# Mutating a minibinder against a HIT domain-containing protein

The starting design was an 82-residue minibinder, and its target was a HIT domain-containing protein.

Target sequence: MNLSDPKDCLYCTNNQTLDDLMIEIAPLSVSRLFLFKEQTYYGRCLVAYKEHVHDLNMLSDDERNAFMADVVKVTRAMQKVFNPQKINYGAYSDKLSHLHFHLAPKYEDGPDFGGTFTMNPQKVYLSEQEYKEMVEKIREAL

Starting binder sequence: SNGAIWAAPKKRIPQQMEAFYESYMREYGKLPPAELLIKLGKKSFKRIFKIEVGREPTEEEVKKAVKVIKEALRELGLEVPD

Folding the sequences together gives this model.
Amino acid sequence: MNLSDPKDCLYCTNNQTLDDLMIEIAPLSVSRLFLFKEQTYYGRCLVAYKEHVHDLNMLSDDERNAFMADVVKVTRAMQKVFNPQKINYGAYSDKLSHLHFHLAPKYEDGPDFGGTFTMNPQKVYLSEQEYKEMVEKIREAL
Amino acid sequence: SNGAIWAAPKKRIPQQMEAFYESYMREYGKLPPAELLIKLGKKSFKRIFKIEVGREPTEEEVKKAVKVIKEALRELGLEVPD
């Protein structure tokens, strides 16, 4: 299995692994917006580019600008809903190359403030009703 | 619903306290002061409560959350006064 191959890519196949990790919130102009199910950084989202592209350098200037505009749109929504001190951005794609950014809100009263966020903490999960409400609040704020 | 987020405070709060504990251990390499984790946990509870419920928690709601925080910290092995 090679997650960077479109046949095995979570985003291209919409497979069970994607469903286990995240909840799709909405389409964006050139991206798909997801809520990450692990919520150590309360409100953490992912923005995945619409097509299977491996890295930022594969996009034209216009495509890159549209992608980053989508990321900023999500940042503004997260600021409205969660009022975090900062958002940490991470584009870690060693194994899953389909272009995506993690947007991890950071709080002075939360874990890892002042350091790097942990990619897969596997500590904090919400109820189904809490996920539903969070998705709706983010969607309404877009 | 208005109360849904806090229907199971015994589950979410322990997970959050463990996340705080591990974050501190990663940063400082030593046991976190229980007093600090209680303070941080209380602040986090109030912030999340306001986001999800749409109002500030009452003093009684805060007291209940602090009891759950203290129980979670004892489960992690910290000395926490009653």

All structures and outcomes here were computed, and none was measured in an experiment.

The binder met a mostly looped target surface with two helices. On helix 1, R12 paired with target E130, Q15 and Q16 lay against target V124, and E18 and E22 formed salt bridges with target K123. Farther along, binder F20, S23 and R26 followed the target loop from D109 to D112. On helix 2, L40, K43, S44 and R47 surrounded target D109, while I48, I51 and E52 faced the region around target Y42 and F82.

Each variant was compared with its parent, the best design up to that point.

## 1. S44N

Binder S44, on helix 2, hydrogen-bonded through its backbone to target D109. With asparagine there, predicted affinity rose, and the variant became the parent. N44 only grazed D109, while binder A19 gained a contact with target P111. A small shift in seating may have helped, but the local contacts did not explain the gain.

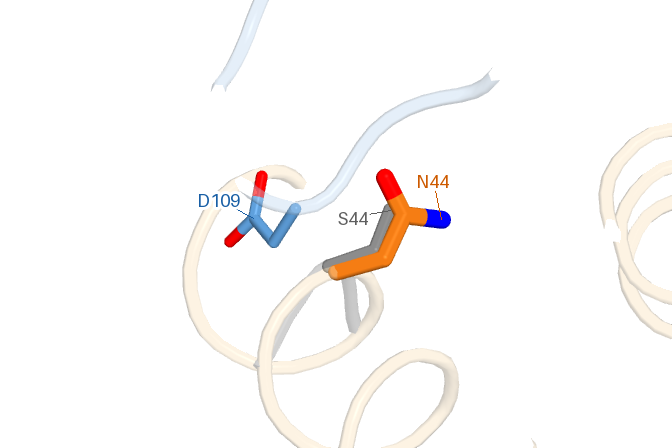
S44N beside target D109, with the old side chain in gray, the new one in orange and target residues in blue. Dashes in these pictures mark polar contacts in a single prediction; the text follows the consensus of the predictions, so the two can differ.

## 2. E52S

Serine replaced binder E52, which lay against target Y42 and hydrogen-bonded to it, close to the like charge of target E130. Predicted affinity fell. S52 kept only a backbone hydrogen bond to target K137, and binder R12 lost contact with target V124. The interaction with Y42 was probably worth more than any relief from charge repulsion.

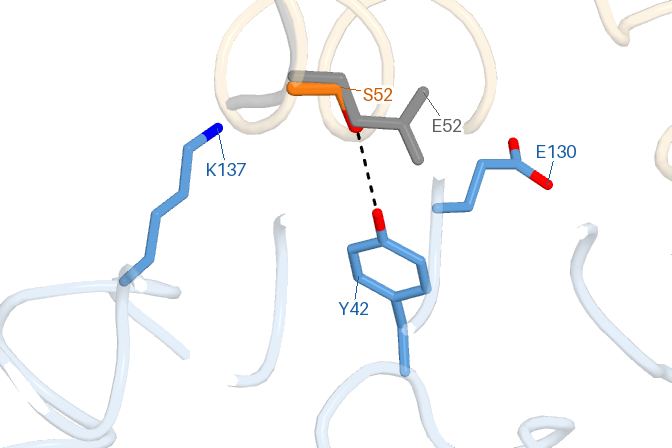
E52S with target Y42, E130 and K137.

## 3. Q15W

Binder Q15 rested on target K123 and V124 and hydrogen-bonded to the target backbone at K123 and Y125. On mutation to tryptophan, predicted affinity fell sharply. The variant could not be placed reliably on the target, so its contacts were unknown. A bulky indole likely could neither fit the space nor reproduce the amide's hydrogen bonds.

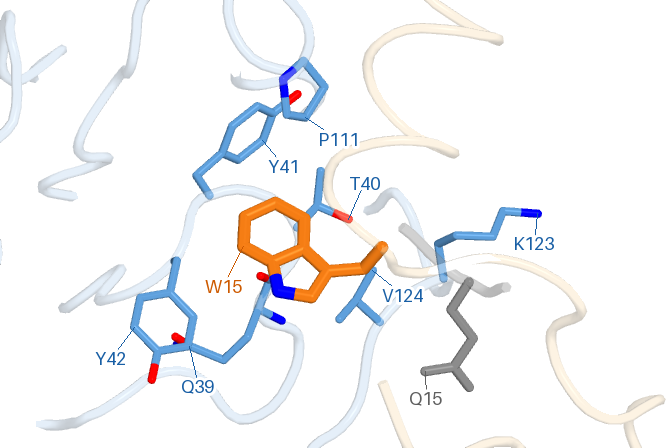
Q15W laid onto the parent's pose, with target residues including Y42, P111, K123 and V124.

## 4. F20L

The ring of binder F20, which lay across target D109, G110 and P111, was exchanged for leucine. Predicted affinity rose substantially, and the mutation was carried forward.

L20 touched G110 and P111 but no longer D109. A smaller hydrophobic side chain may have fitted this loop with less crowding. The gain came despite losses elsewhere, including the hydrogen bond from binder S23 to target D112.

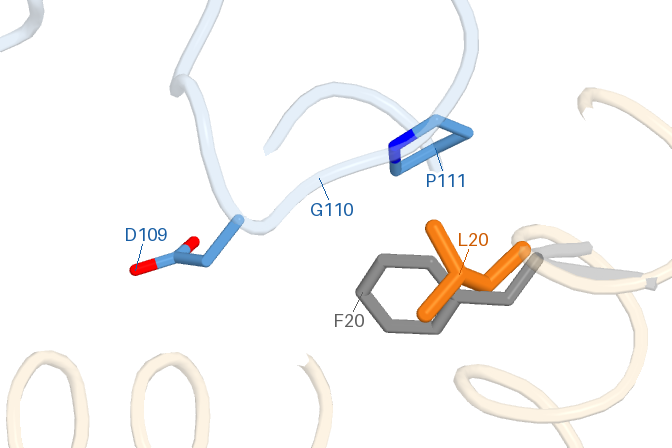
F20L against target D109, G110 and P111.

## 5. R26Q

Binder R26 formed a salt bridge with target D112 and a hydrogen bond with target T118. Glutamine in its place brought a large fall in predicted affinity. Q26 made no lasting contact with the target, presumably because it lacked both the reach and the positive charge of arginine.

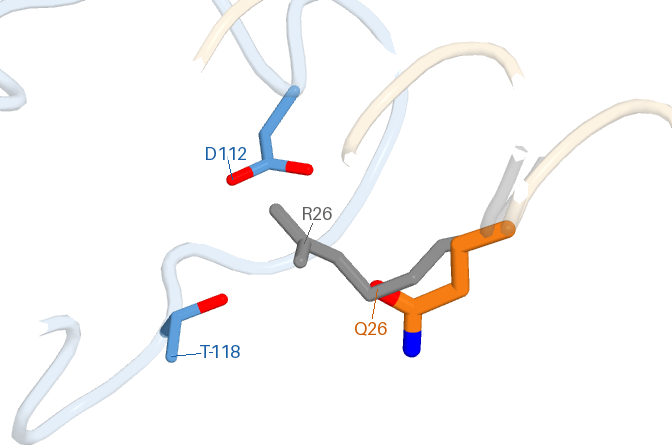
R26Q with target D112 and T118.

## 6. P9K

Binder P9, in helix 1, had no stable contact with the target and was changed to lysine. Predicted affinity rose, making this variant the new parent.

K9 just brushed target E130. Elsewhere, binder R12 settled against target V124 and L126, and binder N44 gained a hydrogen bond to target D109, although binder Q15 lost its bond to the backbone of target K123. Removing proline may have steadied the helix, and a positive charge near E130 may also have helped. This variant could not separate the two effects.

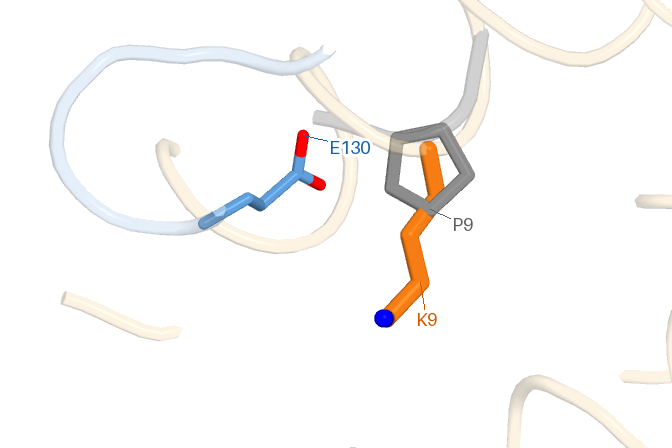
P9K with target E130.

## 7. I48Q

This mutation put glutamine at binder I48, which sat against target Y42. Predicted affinity fell steeply. Q48 still touched Y42, but binder I51 no longer did. Binder L20 also left target P111, and binder N44 lost its hydrogen bond to target D109. A branched hydrophobic side chain against the tyrosine ring seemed to help seat both helices in a way that a polar amide could not.

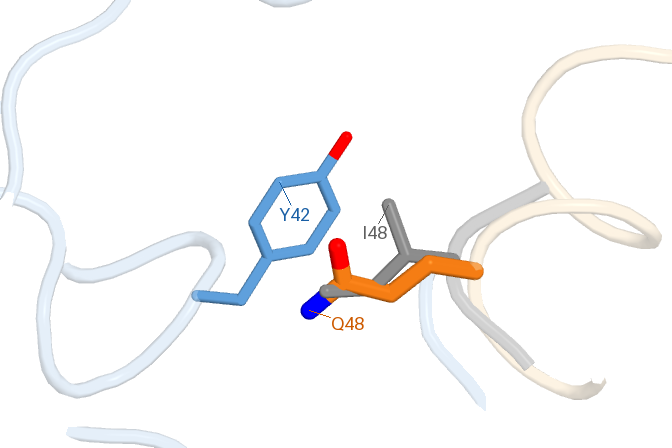
I48Q beside target Y42.

## 8. S23F

Binder S23, a small residue lying against target P111 and D112, became phenylalanine. The fall in predicted affinity was large, and no dependable bound arrangement emerged. The likeliest reason was that helix 1 ran too close to the target loop to admit an aromatic ring.

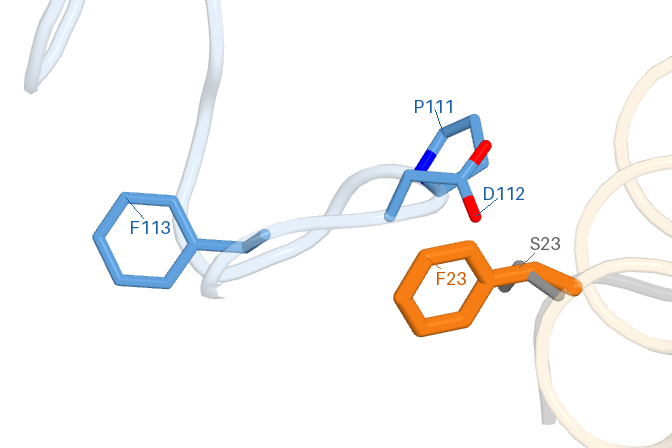
S23F laid onto the parent's pose, with target P111, D112 and F113.

## 9. E18S

Binder E18 lay alongside target K123 and formed a salt bridge with it. Serine left predicted affinity about the same, and the parent was retained. S18 hydrogen-bonded to K123, which may have been enough because binder E22 also offered that lysine a negative charge.

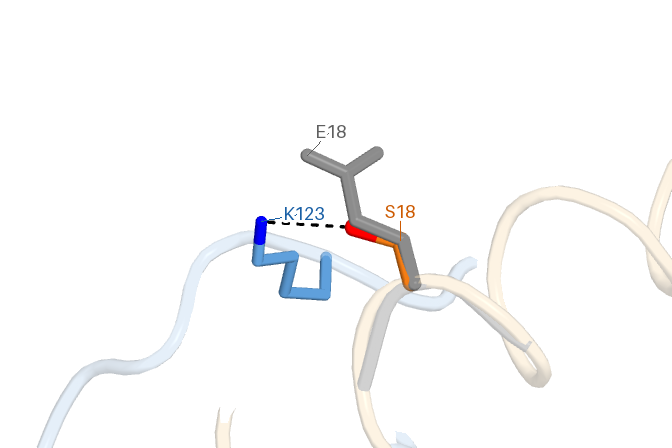
E18S beside target K123.

## 10. R26Y

Tyrosine was substituted for binder R26, the partner of target D112 and T118. Predicted affinity fell. Like glutamine, Y26 found no persistent contact, suggesting that size and hydrogen-bonding ability could not replace the charge pair. The contacts did not show why tyrosine cost less than glutamine.

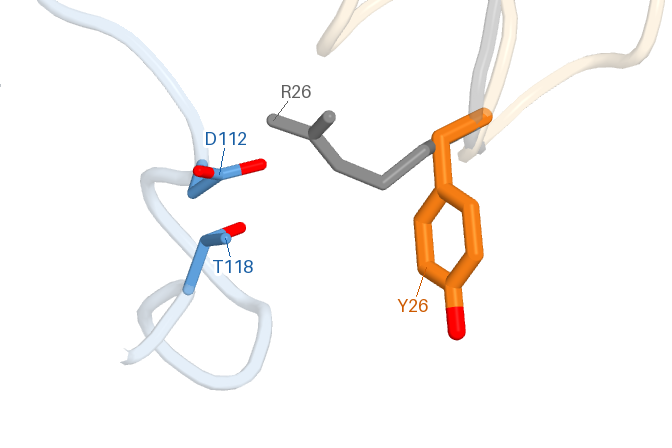
R26Y with target D112 and T118.

## 11. I51M

Binder I51 nestled against target Y42 and F82. When it became methionine, predicted affinity fell. M51 kept both contacts and added a backbone hydrogen bond to target K137, so the contacts alone did not account for the loss. A flexible chain may have been costlier to hold in place than compact, branched isoleucine.

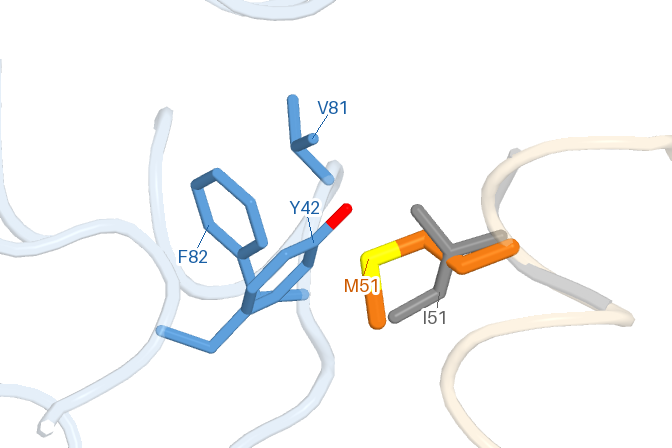
I51M with target Y42, V81 and F82.

## 12. L20I

Binder L20, which covered target G110 and P111, was swapped for its isomer isoleucine. Predicted affinity was essentially unchanged, so leucine stayed. I20 touched G110 but not P111. Together with F20L, this suggested that a medium-sized aliphatic side chain mattered more here than its exact branching.

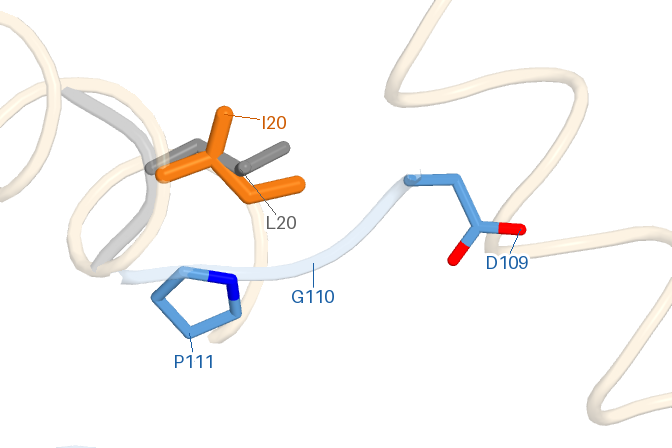
L20I with target D109, G110 and P111.

## 13. N44R

In the parent, binder N44 touched target D109 and hydrogen-bonded to it. With arginine, predicted affinity held roughly level, and the mutation was not kept. R44 lay along target D109 and G110 and reached the backbone of target T40 with a hydrogen bond. One polar interaction apparently made up for the other.

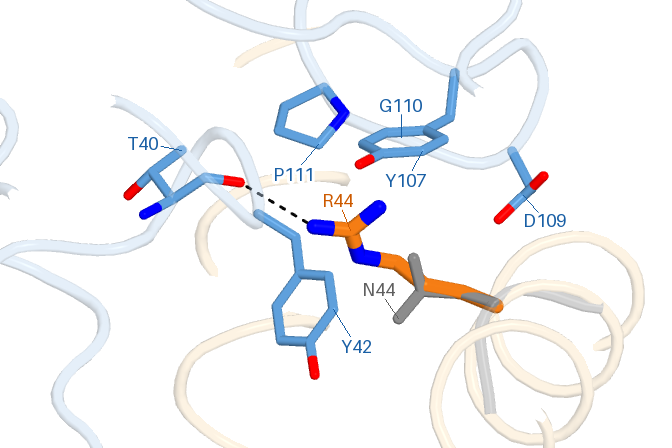
N44R among target residues including T40, D109 and G110.

## 14. I51Y

This variant placed tyrosine at binder I51, which contacted target Y42 and F82. The result was a fall in predicted affinity. Y51 kept those neighbors, added target V81 and K137, and made a backbone hydrogen bond to K137, while binder L40 came away from target D109. As with methionine, extra contacts did not help, perhaps because isoleucine's shape seated helix 2 better.

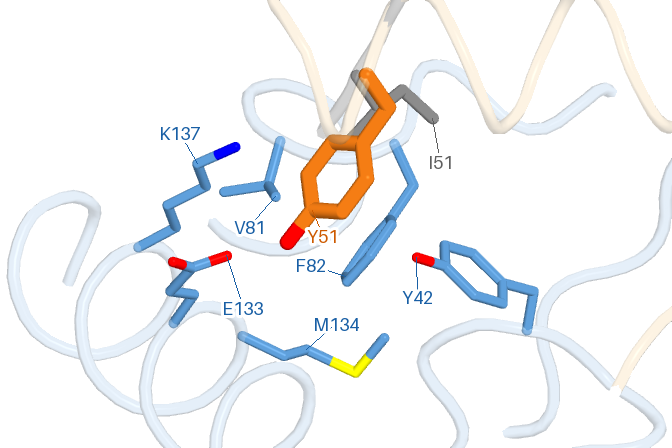
I51Y among target residues including Y42, V81, F82 and K137.

## 15. L40N

Binder L40 leaned on target D109 and was mutated to asparagine. Predicted affinity fell. N40 still touched D109, but binder N44 lost its hold on that residue, and binder A19 parted from target P111. Leucine's larger nonpolar surface probably helped keep the loop aligned with these other binder residues.

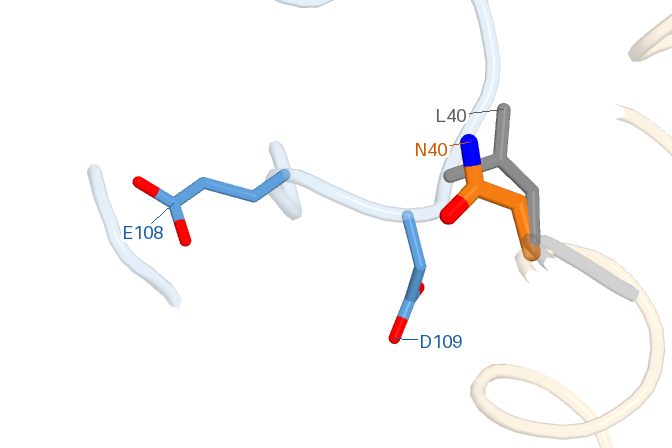
L40N with target E108 and D109.

## 16. R12Y

Binder R12 stretched over target V124 and L126 and formed a salt bridge with target E130. Predicted affinity fell markedly when tyrosine took its place.

Y12 kept both hydrophobic contacts and added target Y42, but lost the salt bridge. Binder K9 paired with E130 instead, and binder Q16 moved from target V124 to P111. The lysine's new pairing apparently could not compensate for losing arginine at position 12.

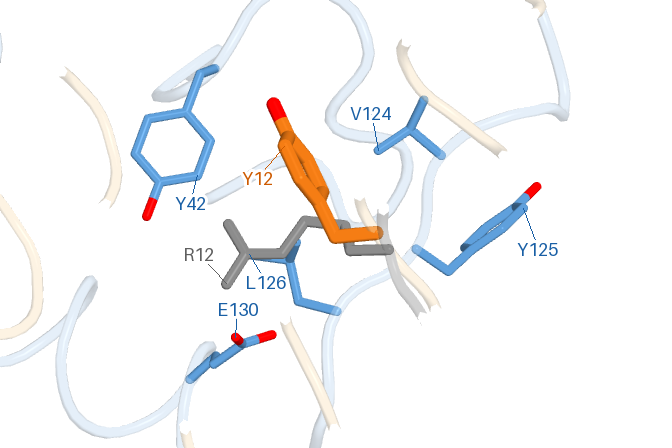
R12Y with target Y42, V124, Y125, L126 and E130.

## 17. R12E

Glutamate reversed the charge of binder R12, which contacted target V124, L126 and E130. Predicted affinity fell far below the parent's. E12 still touched L126 but lost V124 and set a negative charge near E130, while binder N44 disengaged from target D109. Repulsion may have contributed, though the large loss with neutral tyrosine pointed to the missing arginine as the shared cause.

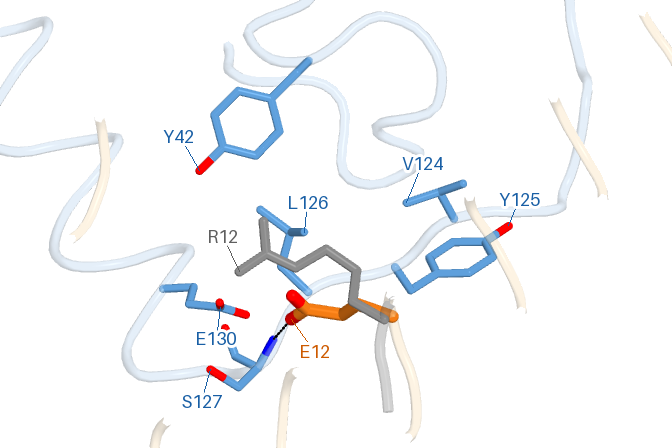
R12E among target residues including V124, L126 and E130.

## The resulting design

The best design was variant 6, carrying S44N, F20L and P9K. Its predicted affinity was far above that of the starting design, and its interface was modelled with confidence.

Final binder sequence: SNGAIWAAKKKRIPQQMEALYESYMREYGKLPPAELLIKLGKKNFKRIFKIEVGREPTEEEVKKAVKVIKEALRELGLEVPD

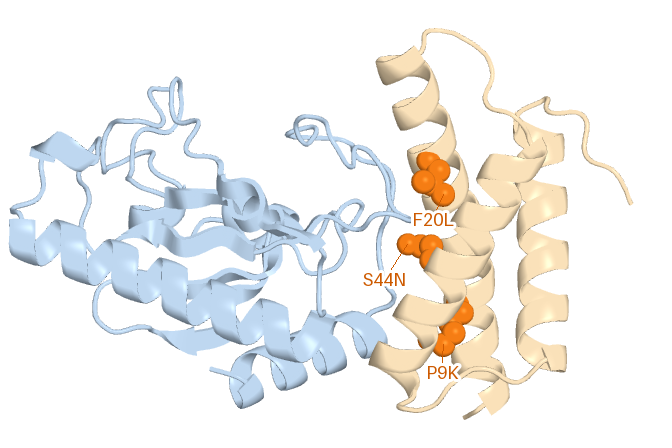
The whole final complex, with the target in pale blue, the binder in pale orange and the side chains that differ from the start as orange spheres.

## What the predictions favored

On binder helix 1, the predictions favored arginines at positions 12 and 26, paired with target E130 and D112. Between them, they favored glutamine at 15 to bond with the target backbone, leucine or isoleucine at 20 against target G110, and a small residue at 23. Lysine was preferred to proline at 9.

On binder helix 2, they favored isoleucines at 48 and 51 for the patch formed by target Y42 and F82, glutamate at 52 to bond with Y42, and leucine at 40 beside target D109. There was more latitude at binder position 44, which took asparagine or arginine, and back on helix 1 at 18, which took glutamate or serine.

The binder changes to avoid, by these predictions, were replacing R12 or R26, putting polar amides at 40 or 48, shortening E52 to serine, using methionine at 51, and placing aromatic rings at 15, 20, 23 or 51.